# Exploring a nanobody interface, mutation by mutation

The starting design is a nanobody that sits against a helix and the neighboring strands and loops of its target, a secondary thiamine-phosphate synthase enzyme from Gammaproteobacteria. All structures here are models, and all binding outcomes are predictions drawn from them.

Target: MKIYQTTLAFHTSNRGTFNITDDIDDVIAESDISIGLCHVFCQHTSASLIVTENADPTVRQDIEYWMKKNVIDGDRNFHHNYEGDDDMSGHIRTILTETSHTLPISNGELNLGTWQGLFLYEHRIGRFNRQVIVTIQGE

Starting nanobody: EVQLVESGGGLVQAGGSLGLSCSASGLTYDIYSRGWYRQAPGKQREFVARIRREIPTRYADTVKGRFTISRDNAKNTVYLQMNSLKPEDTAVYYCSSRDIFSNRYWGQGTLVTVSS

Backbone model:
Amino acid sequence: MKIYQTTLAFHTSNRGTFNITDDIDDVIAESDISIGLCHVFCQHTSASLIVTENADPTVRQDIEYWMKKNVIDGDRNFHHNYEGDDDMSGHIRTILTETSHTLPISNGELNLGTWQGLFLYEHRIGRFNRQVIVTIQGE
Amino acid sequence: EVQLVESGGGLVQAGGSLGLSCSASGLTYDIYSRGWYRQAPGKQREFVARIRREIPTRYADTVKGRFTISRDNAKNTVYLQMNSLKPEDTAVYYCSSRDIFSNRYWGQGTLVTVSS
Repeated sequence: MKIYQTTLAFHTSNRGTFNITDDIDDVIAESDISIGLCHVFCQHTSASLIVTENADPTVRQDIEYWMKKNVIDGDRNFHHNYEGDDDMSGHIRTILTETSHTLPISNGELNLGTWQGLFLYEHRIGRFNRQVIVTIQGE
Repeated sequence: EVQLVESGGGLVQAGGSLGLSCSASGLTYDIYSRGWYRQAPGKQREFVARIRREIPTRYADTVKGRFTISRDNAKNTVYLQMNSLKPEDTAVYYCSSRDIFSNRYWGQGTLVTVSS
């Protein structure tokens, strides 16, 4: 049983989702682990991780529409407003999604379904640096 | 059948430059990610560079500042411009593509040899 851990840095340019599946598969290849578990942890309170459909971008467009409609930037009832309108909404969006995922590894890569991609979900407007810890355990 | 074909490999002296290309044919679905990997004899295949629709281009630390990945969507082609080549860059270079359904495709590879 081996354990491998590394940190990936992503520079995000605006609110949105971007597919990081290839980056995680590259870490798995570097680990030399062919079967096991991959834990992915987003080290932030206003960015998160989702597993959703990659093929049709309108799925992610509708997810963002729902988030924008239901988690209002700068909601007048928010007490936490010092760091901009998108800060408290970013925290809530992160709670509504996932800070981490544990994903299966088979044949030296993520064993996702045909429709699935692993996405970093940037909830803030503007440019941010985001750290994702990848921990792989297996054989 | 999807086929990726690399070209442009060869022998070059250290400090020299070489341009690789990878043409794709038989594509059924849109390609969202294209990349270059390399494998030296007796070593694992390693990441070199990736160009994606949604986020900035990424390079391995060992090639940053020396290599440039680019694409021509009309030709379904991805390029790797390699400058300031070192003997450590000697490897078989593979292109890879991933479509919007996460199917991953690999080319056959092209050999780059950098002599000292």

Numbering runs sequentially along each chain, and mutations are always in the binder.

The target's helix is acidic, and its Asp22, Asp23, Asp25 and Asp26 form salt bridges with a cluster of binder arginines: Arg50, Arg52, Arg58, Arg98 and Arg104. Among the nanobody's binding loops, CDR1 places Tyr32 on target Asn19, and CDR2 rests Ile55 on target Phe18. CDR3 sets Ile100 and Phe101 against the target loops carrying Ala55 and Trp115.

## What does arginine 50 to lysine do?

Computed binding holds about level, so the parent sequence, the best design so far, stays as it is. Lysine keeps this CDR2 position's salt bridges to target Asp22 and Asp26, loses the one to Asp23, and adds a hydrogen bond to the Asp22 backbone. Either positive side chain seems to suit the acidic helix.

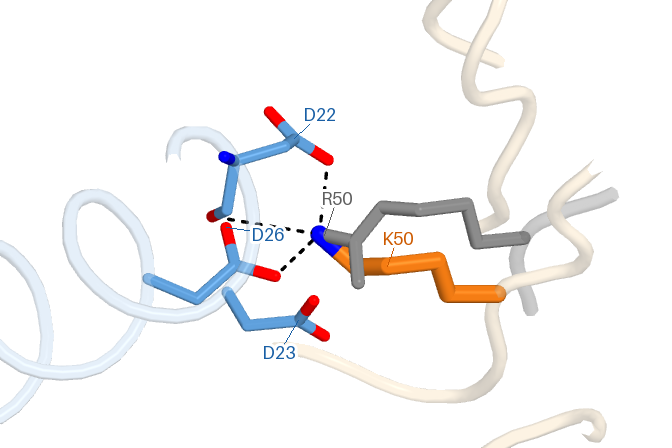
Arginine 50 to lysine, with the old side chain in gray, the new in orange, and target Asp22, Asp23 and Asp26 in blue. The close-ups each come from a single predicted structure, whose polar contacts are dashed; some don't hold up in repeat predictions, and the text doesn't count them.

## How does tyrosine 32 to arginine fare?

Predicted affinity decreases sharply, and the mutation is dropped. Tyrosine both lies against target Asn19 and hydrogen bonds to it. Losing that pairing may be the cost, but the variant cannot be placed reliably on the target.

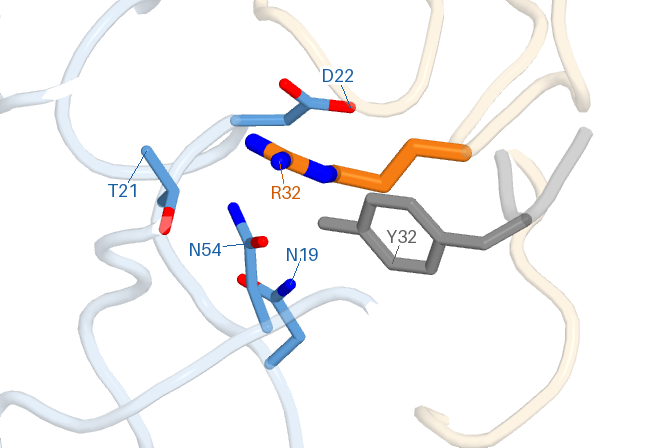
Tyrosine 32 to arginine, near target Asn19, Thr21 and Asp22.

## What comes of serine 102 to asparagine?

Computed binding goes up, and this variant becomes the parent sequence. In CDR3, serine only grazes target Gln116, whereas asparagine hydrogen bonds to the target backbone at Gly113 and Gln116. The longer amide side chain probably spans a gap that serine cannot.

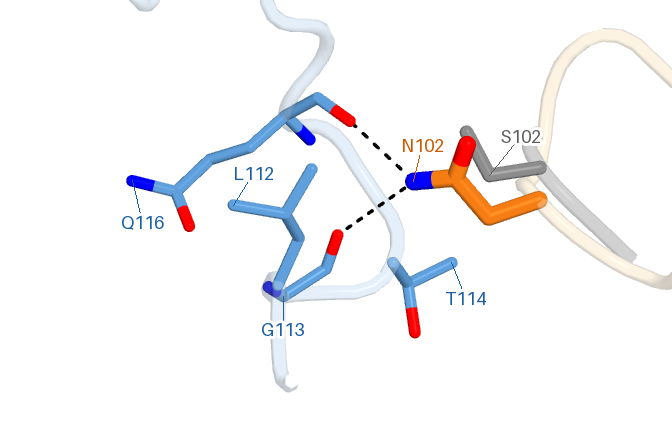
Serine 102 to asparagine, beside target Gly113 and Gln116.

## Does phenylalanine 101 to proline make a difference?

Predicted affinity decreases, so the parent sequence stands. The aromatic ring covers target Ala55, Thr114 and Trp115, while proline reaches only Trp115. Binder Tyr29 also settles on that tryptophan, but Asn102 loses its bond to target Gly113. The reduced coverage plausibly outweighs the gain.

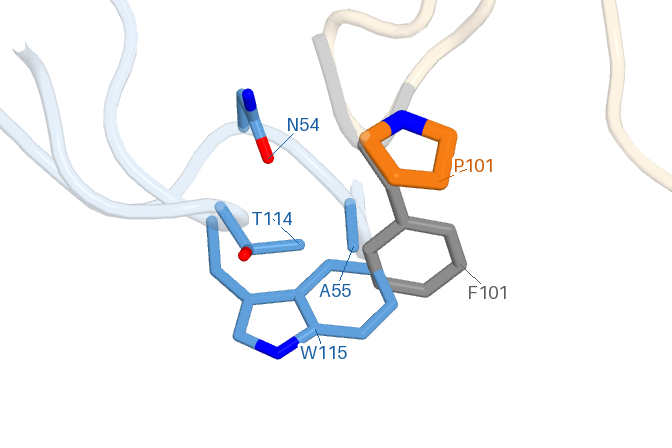
Phenylalanine 101 to proline, with target Ala55, Thr114 and Trp115.

## What about glutamate 54 to valine with arginine 104 to histidine?

Computed binding goes down steeply, and neither is kept. In the parent sequence, Glu54 in CDR2 leans on target Phe18, and Arg104 in CDR3 pairs with target Asp26. A shorter, mostly neutral histidine would struggle to keep that salt bridge, but the modeled complex is too uncertain to assign blame.

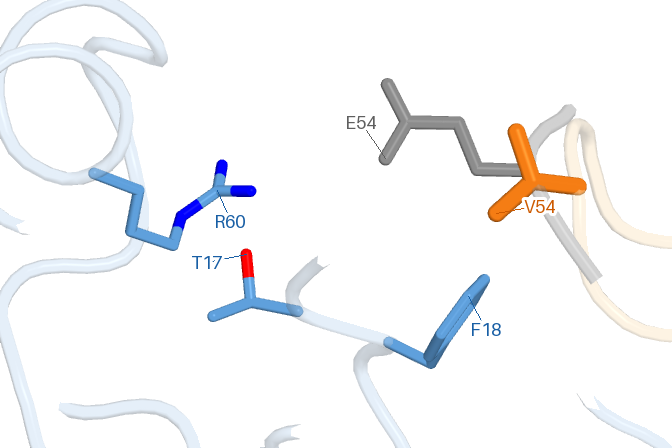
Glutamate 54 to valine, near target Phe18 and Arg60.

## How do arginine 52 to tyrosine and arginine 98 to threonine fare?

Predicted affinity increases, and both enter the parent sequence. Binder Arg52 forms a salt bridge with target Asp23; tyrosine instead packs against that residue and hydrogen bonds to it. Binder Thr98 replaces salt bridges to target Asp22 and Asp25 with a hydrogen bond to Asp22, which binder Arg104 now also engages.

Thinning the arginine cluster may ease repulsion while still satisfying the aspartates, though neither mutation is tested alone.

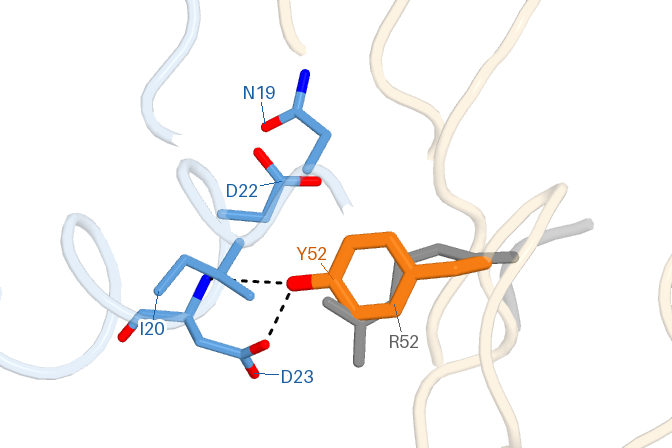
Arginine 52 to tyrosine, beside target Asn19 and Asp23.

## What does phenylalanine 101 to histidine change?

Computed binding goes down, and the variant is set aside. Histidine still touches target Thr114 and Trp115 but loses Ala55. A smaller, more polar ring appears to be a poorer match for this largely nonpolar patch.

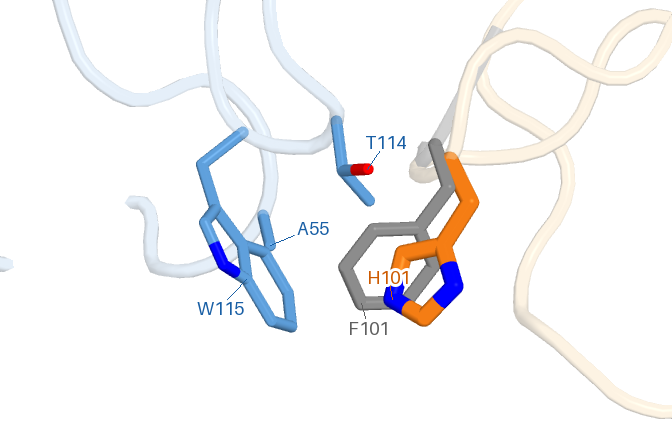
Phenylalanine 101 to histidine, with target Ala55, Thr114 and Trp115.

## What follows from tyrosine 52 to phenylalanine with isoleucine 100 to leucine?

A large decrease in predicted affinity rules the pair out. Phenylalanine lacks the hydroxyl that bonds to target Asp23. Leucine moves the side-chain branch of a residue that rests on target Ala55 and bonds through its backbone to Asn54. Either could matter, and no dependable model of the complex emerges.

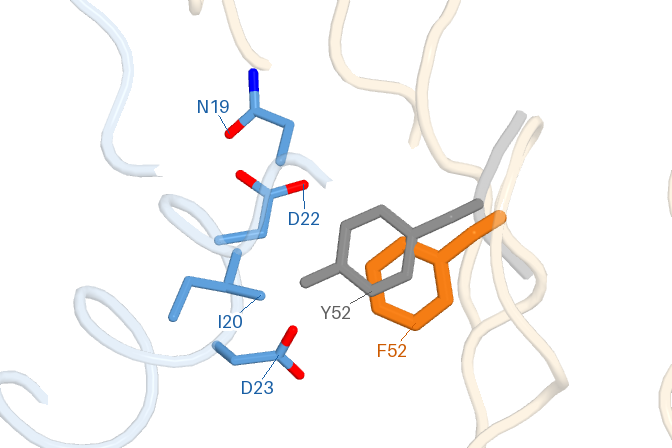
Tyrosine 52 to phenylalanine, near target Asn19 and Asp23.

## What happens with tyrosine 32 to threonine and glutamate 54 to arginine?

Computed binding goes far down, and both are discarded. Threonine removes the ring lying on target Asn19 and Asp22, while arginine reverses a charge that pairs with target Arg60. Lost packing and repulsion are reasonable guesses, but the variant's placement is unresolved.

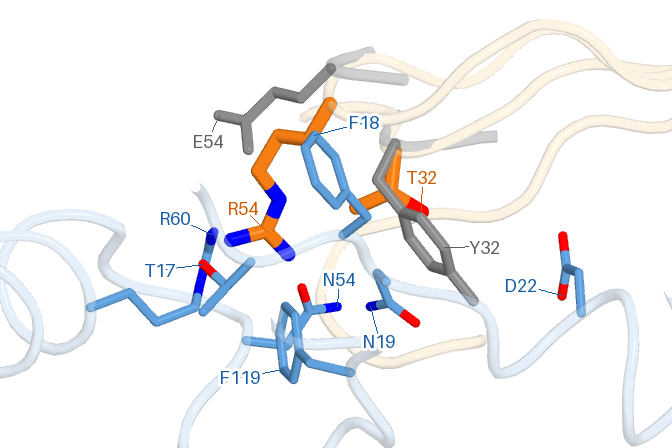
Glutamate 54 to arginine and tyrosine 32 to threonine, laid onto the earlier design's pose, with target Phe18, Asn19, Asp22 and Arg60.

## What about proline 56 to serine with phenylalanine 101 to proline?

Predicted affinity increases, making this the new parent sequence. In CDR2, Pro56 contacts target His11; serine instead nestles against Thr12 and Phe18 and hydrogen bonds to the Ser13 backbone. Binder Tyr52 gains packing on target Phe10 and Phe18, while binder Pro101 and Tyr29 share target Trp115.

Since Pro101 alone lowers computed binding in an earlier parent sequence, serine is the likelier source of the gain, although it is not tested separately.

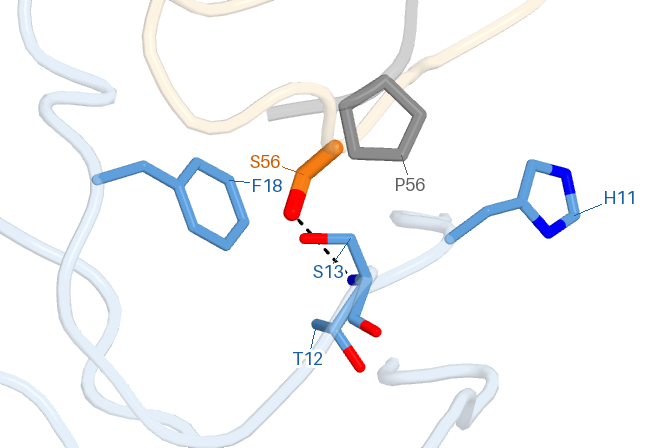
Proline 56 to serine, among target His11, Thr12, Ser13 and Phe18.

## Do arginine 34 to methionine and isoleucine 55 to leucine make a difference?

Computed binding goes up, and both are carried forward. Position 34 in CDR1 has no stable target contact before or after, and position 55 only brushes target Ser13. Elsewhere, binder Asn102 gains contact with target Thr21, and binder Glu54 loses its salt bridge to target Arg60. These contacts do not explain the gain.

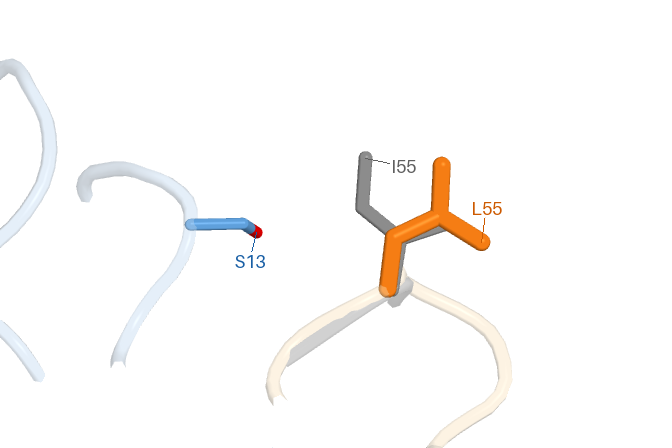
Isoleucine 55 to leucine, beside target Ser13.

## What does serine 56 to arginine do?

Predicted affinity decreases greatly, so serine stays. Arginine leaves target Thr12, Ser13 and Phe18 for a salt bridge with Asp23 and a hydrogen bond to the Asn19 backbone. Binder Tyr52 also loses target Phe10 and Phe18, suggesting that the new charge pair comes at the expense of the loop's fit.

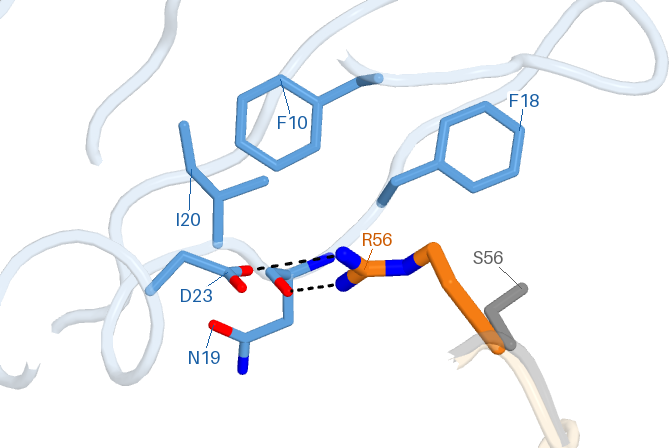
Serine 56 to arginine, with the old binder laid onto the new pose, near target Phe18, Asn19 and Asp23.

## How do tyrosine 32 to arginine and serine 56 to phenylalanine fare?

Together they send computed binding sharply down and are not kept. Binder Arg32 forms a salt bridge with target Asp22 and touches Thr21, but gives up Asn19. Binder Phe56 retains only target Phe18 among serine's partners, and binder Tyr52 loses packing too. This variant cannot separate the two effects.

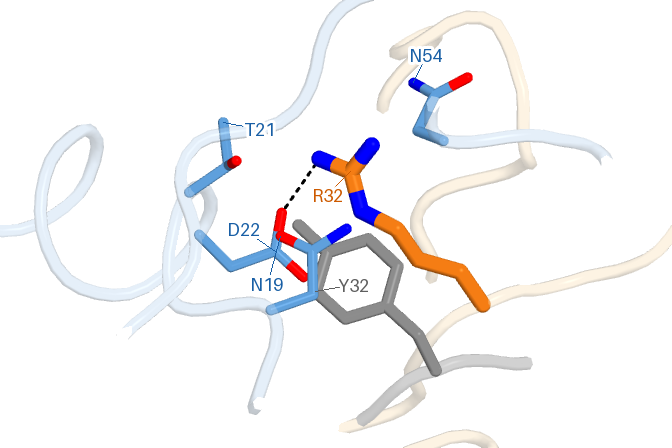
Tyrosine 32 to arginine, with target Asn19, Thr21 and Asp22.

## What does serine 56 to phenylalanine do alone?

Predicted affinity decreases steeply, leaving the parent sequence unchanged. The ring spreads across target Thr12, Ser13, Asn14, Gly16 and Phe18. However, serine's hydrogen bond to target Ser13 disappears, as does the one from the backbone of binder Glu54. Broader contact apparently cannot replace that close polar fit.

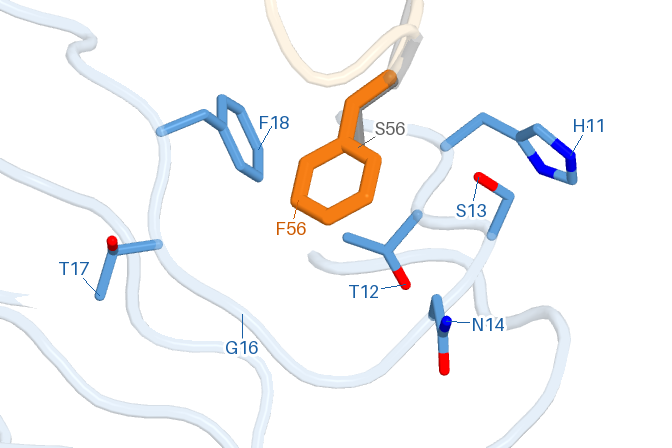
Serine 56 to phenylalanine, among target Thr12, Ser13, Asn14, Gly16 and Phe18.

## What comes of serine 56 to glycine with isoleucine 100 to phenylalanine?

Computed binding goes down by a wide margin, and the pair is dropped. Glycine makes no lasting target contact. Binder Phe100 keeps its backbone hydrogen bond to target Asn54 but loses isoleucine's packing on Asn54, Ala55 and Trp115. Either loss could contribute.

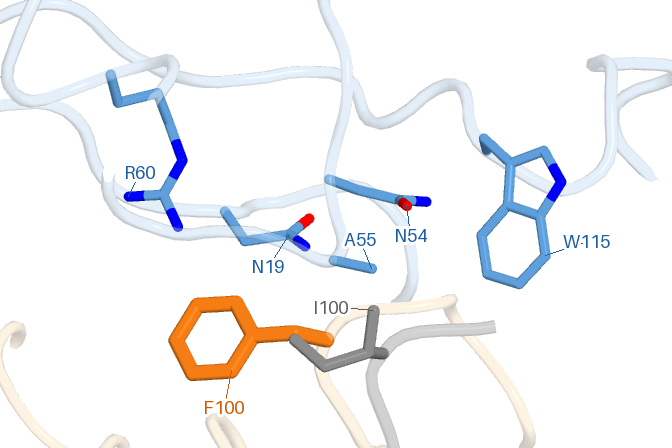
Isoleucine 100 to phenylalanine, near target Asn54, Ala55 and Trp115.

## The resulting design and what the target wants

The best design has far higher predicted affinity than the start, and its interface is modeled with confidence. Its new residues are Met34, Tyr52, Leu55, Ser56, Thr98, Pro101 and Asn102.

Final nanobody: EVQLVESGGGLVQAGGSLGLSCSASGLTYDIYSMGWYRQAPGKQREFVARIYRELSTRYADTVKGRFTISRDNAKNTVYLQMNSLKPEDTAVYYCSSTDIPNNRYWGQGTLVTVSS

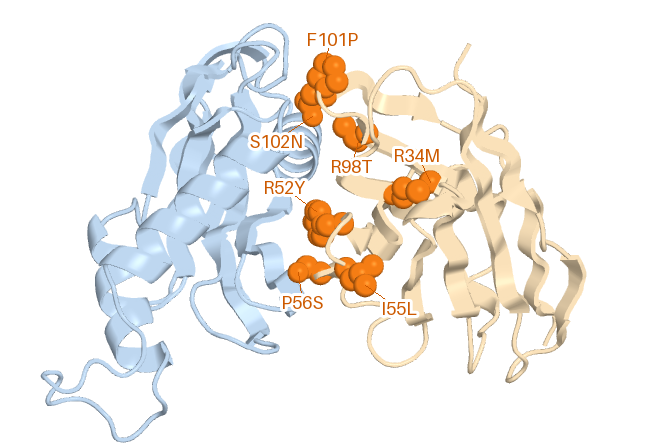
The final complex, with the target in pale blue, the binder in pale orange, and side chains that differ from the start as orange spheres.

At the target's acidic helix, the predictions favor a blend of positive charge and neutral hydrogen bonding. Binder Arg50, Arg58 and Arg104 supply the charge, with lysine tolerated at 50. Binder Ser33, Tyr37, Tyr52, Thr98 and Asn102 supply hydrogen bonds, and Tyr32 lays its ring across target Asn19 and Asp22.

Around target Ser13 and Phe18, they favor a small, polar serine at binder position 56, supported by Tyr52, Glu54 and a backbone pairing of Thr57 with target His11. Around target Trp115, they favor nonpolar packing from binder Tyr29, Ile100 and position 101, where phenylalanine beats both histidine and proline in single mutations.

The predictions argue most clearly against arginine at binder position 32 and bulky side chains at 56. Changes to binder Tyr52, Glu54, Ile100 and Arg104 also deserve caution, though that evidence comes only from paired mutations.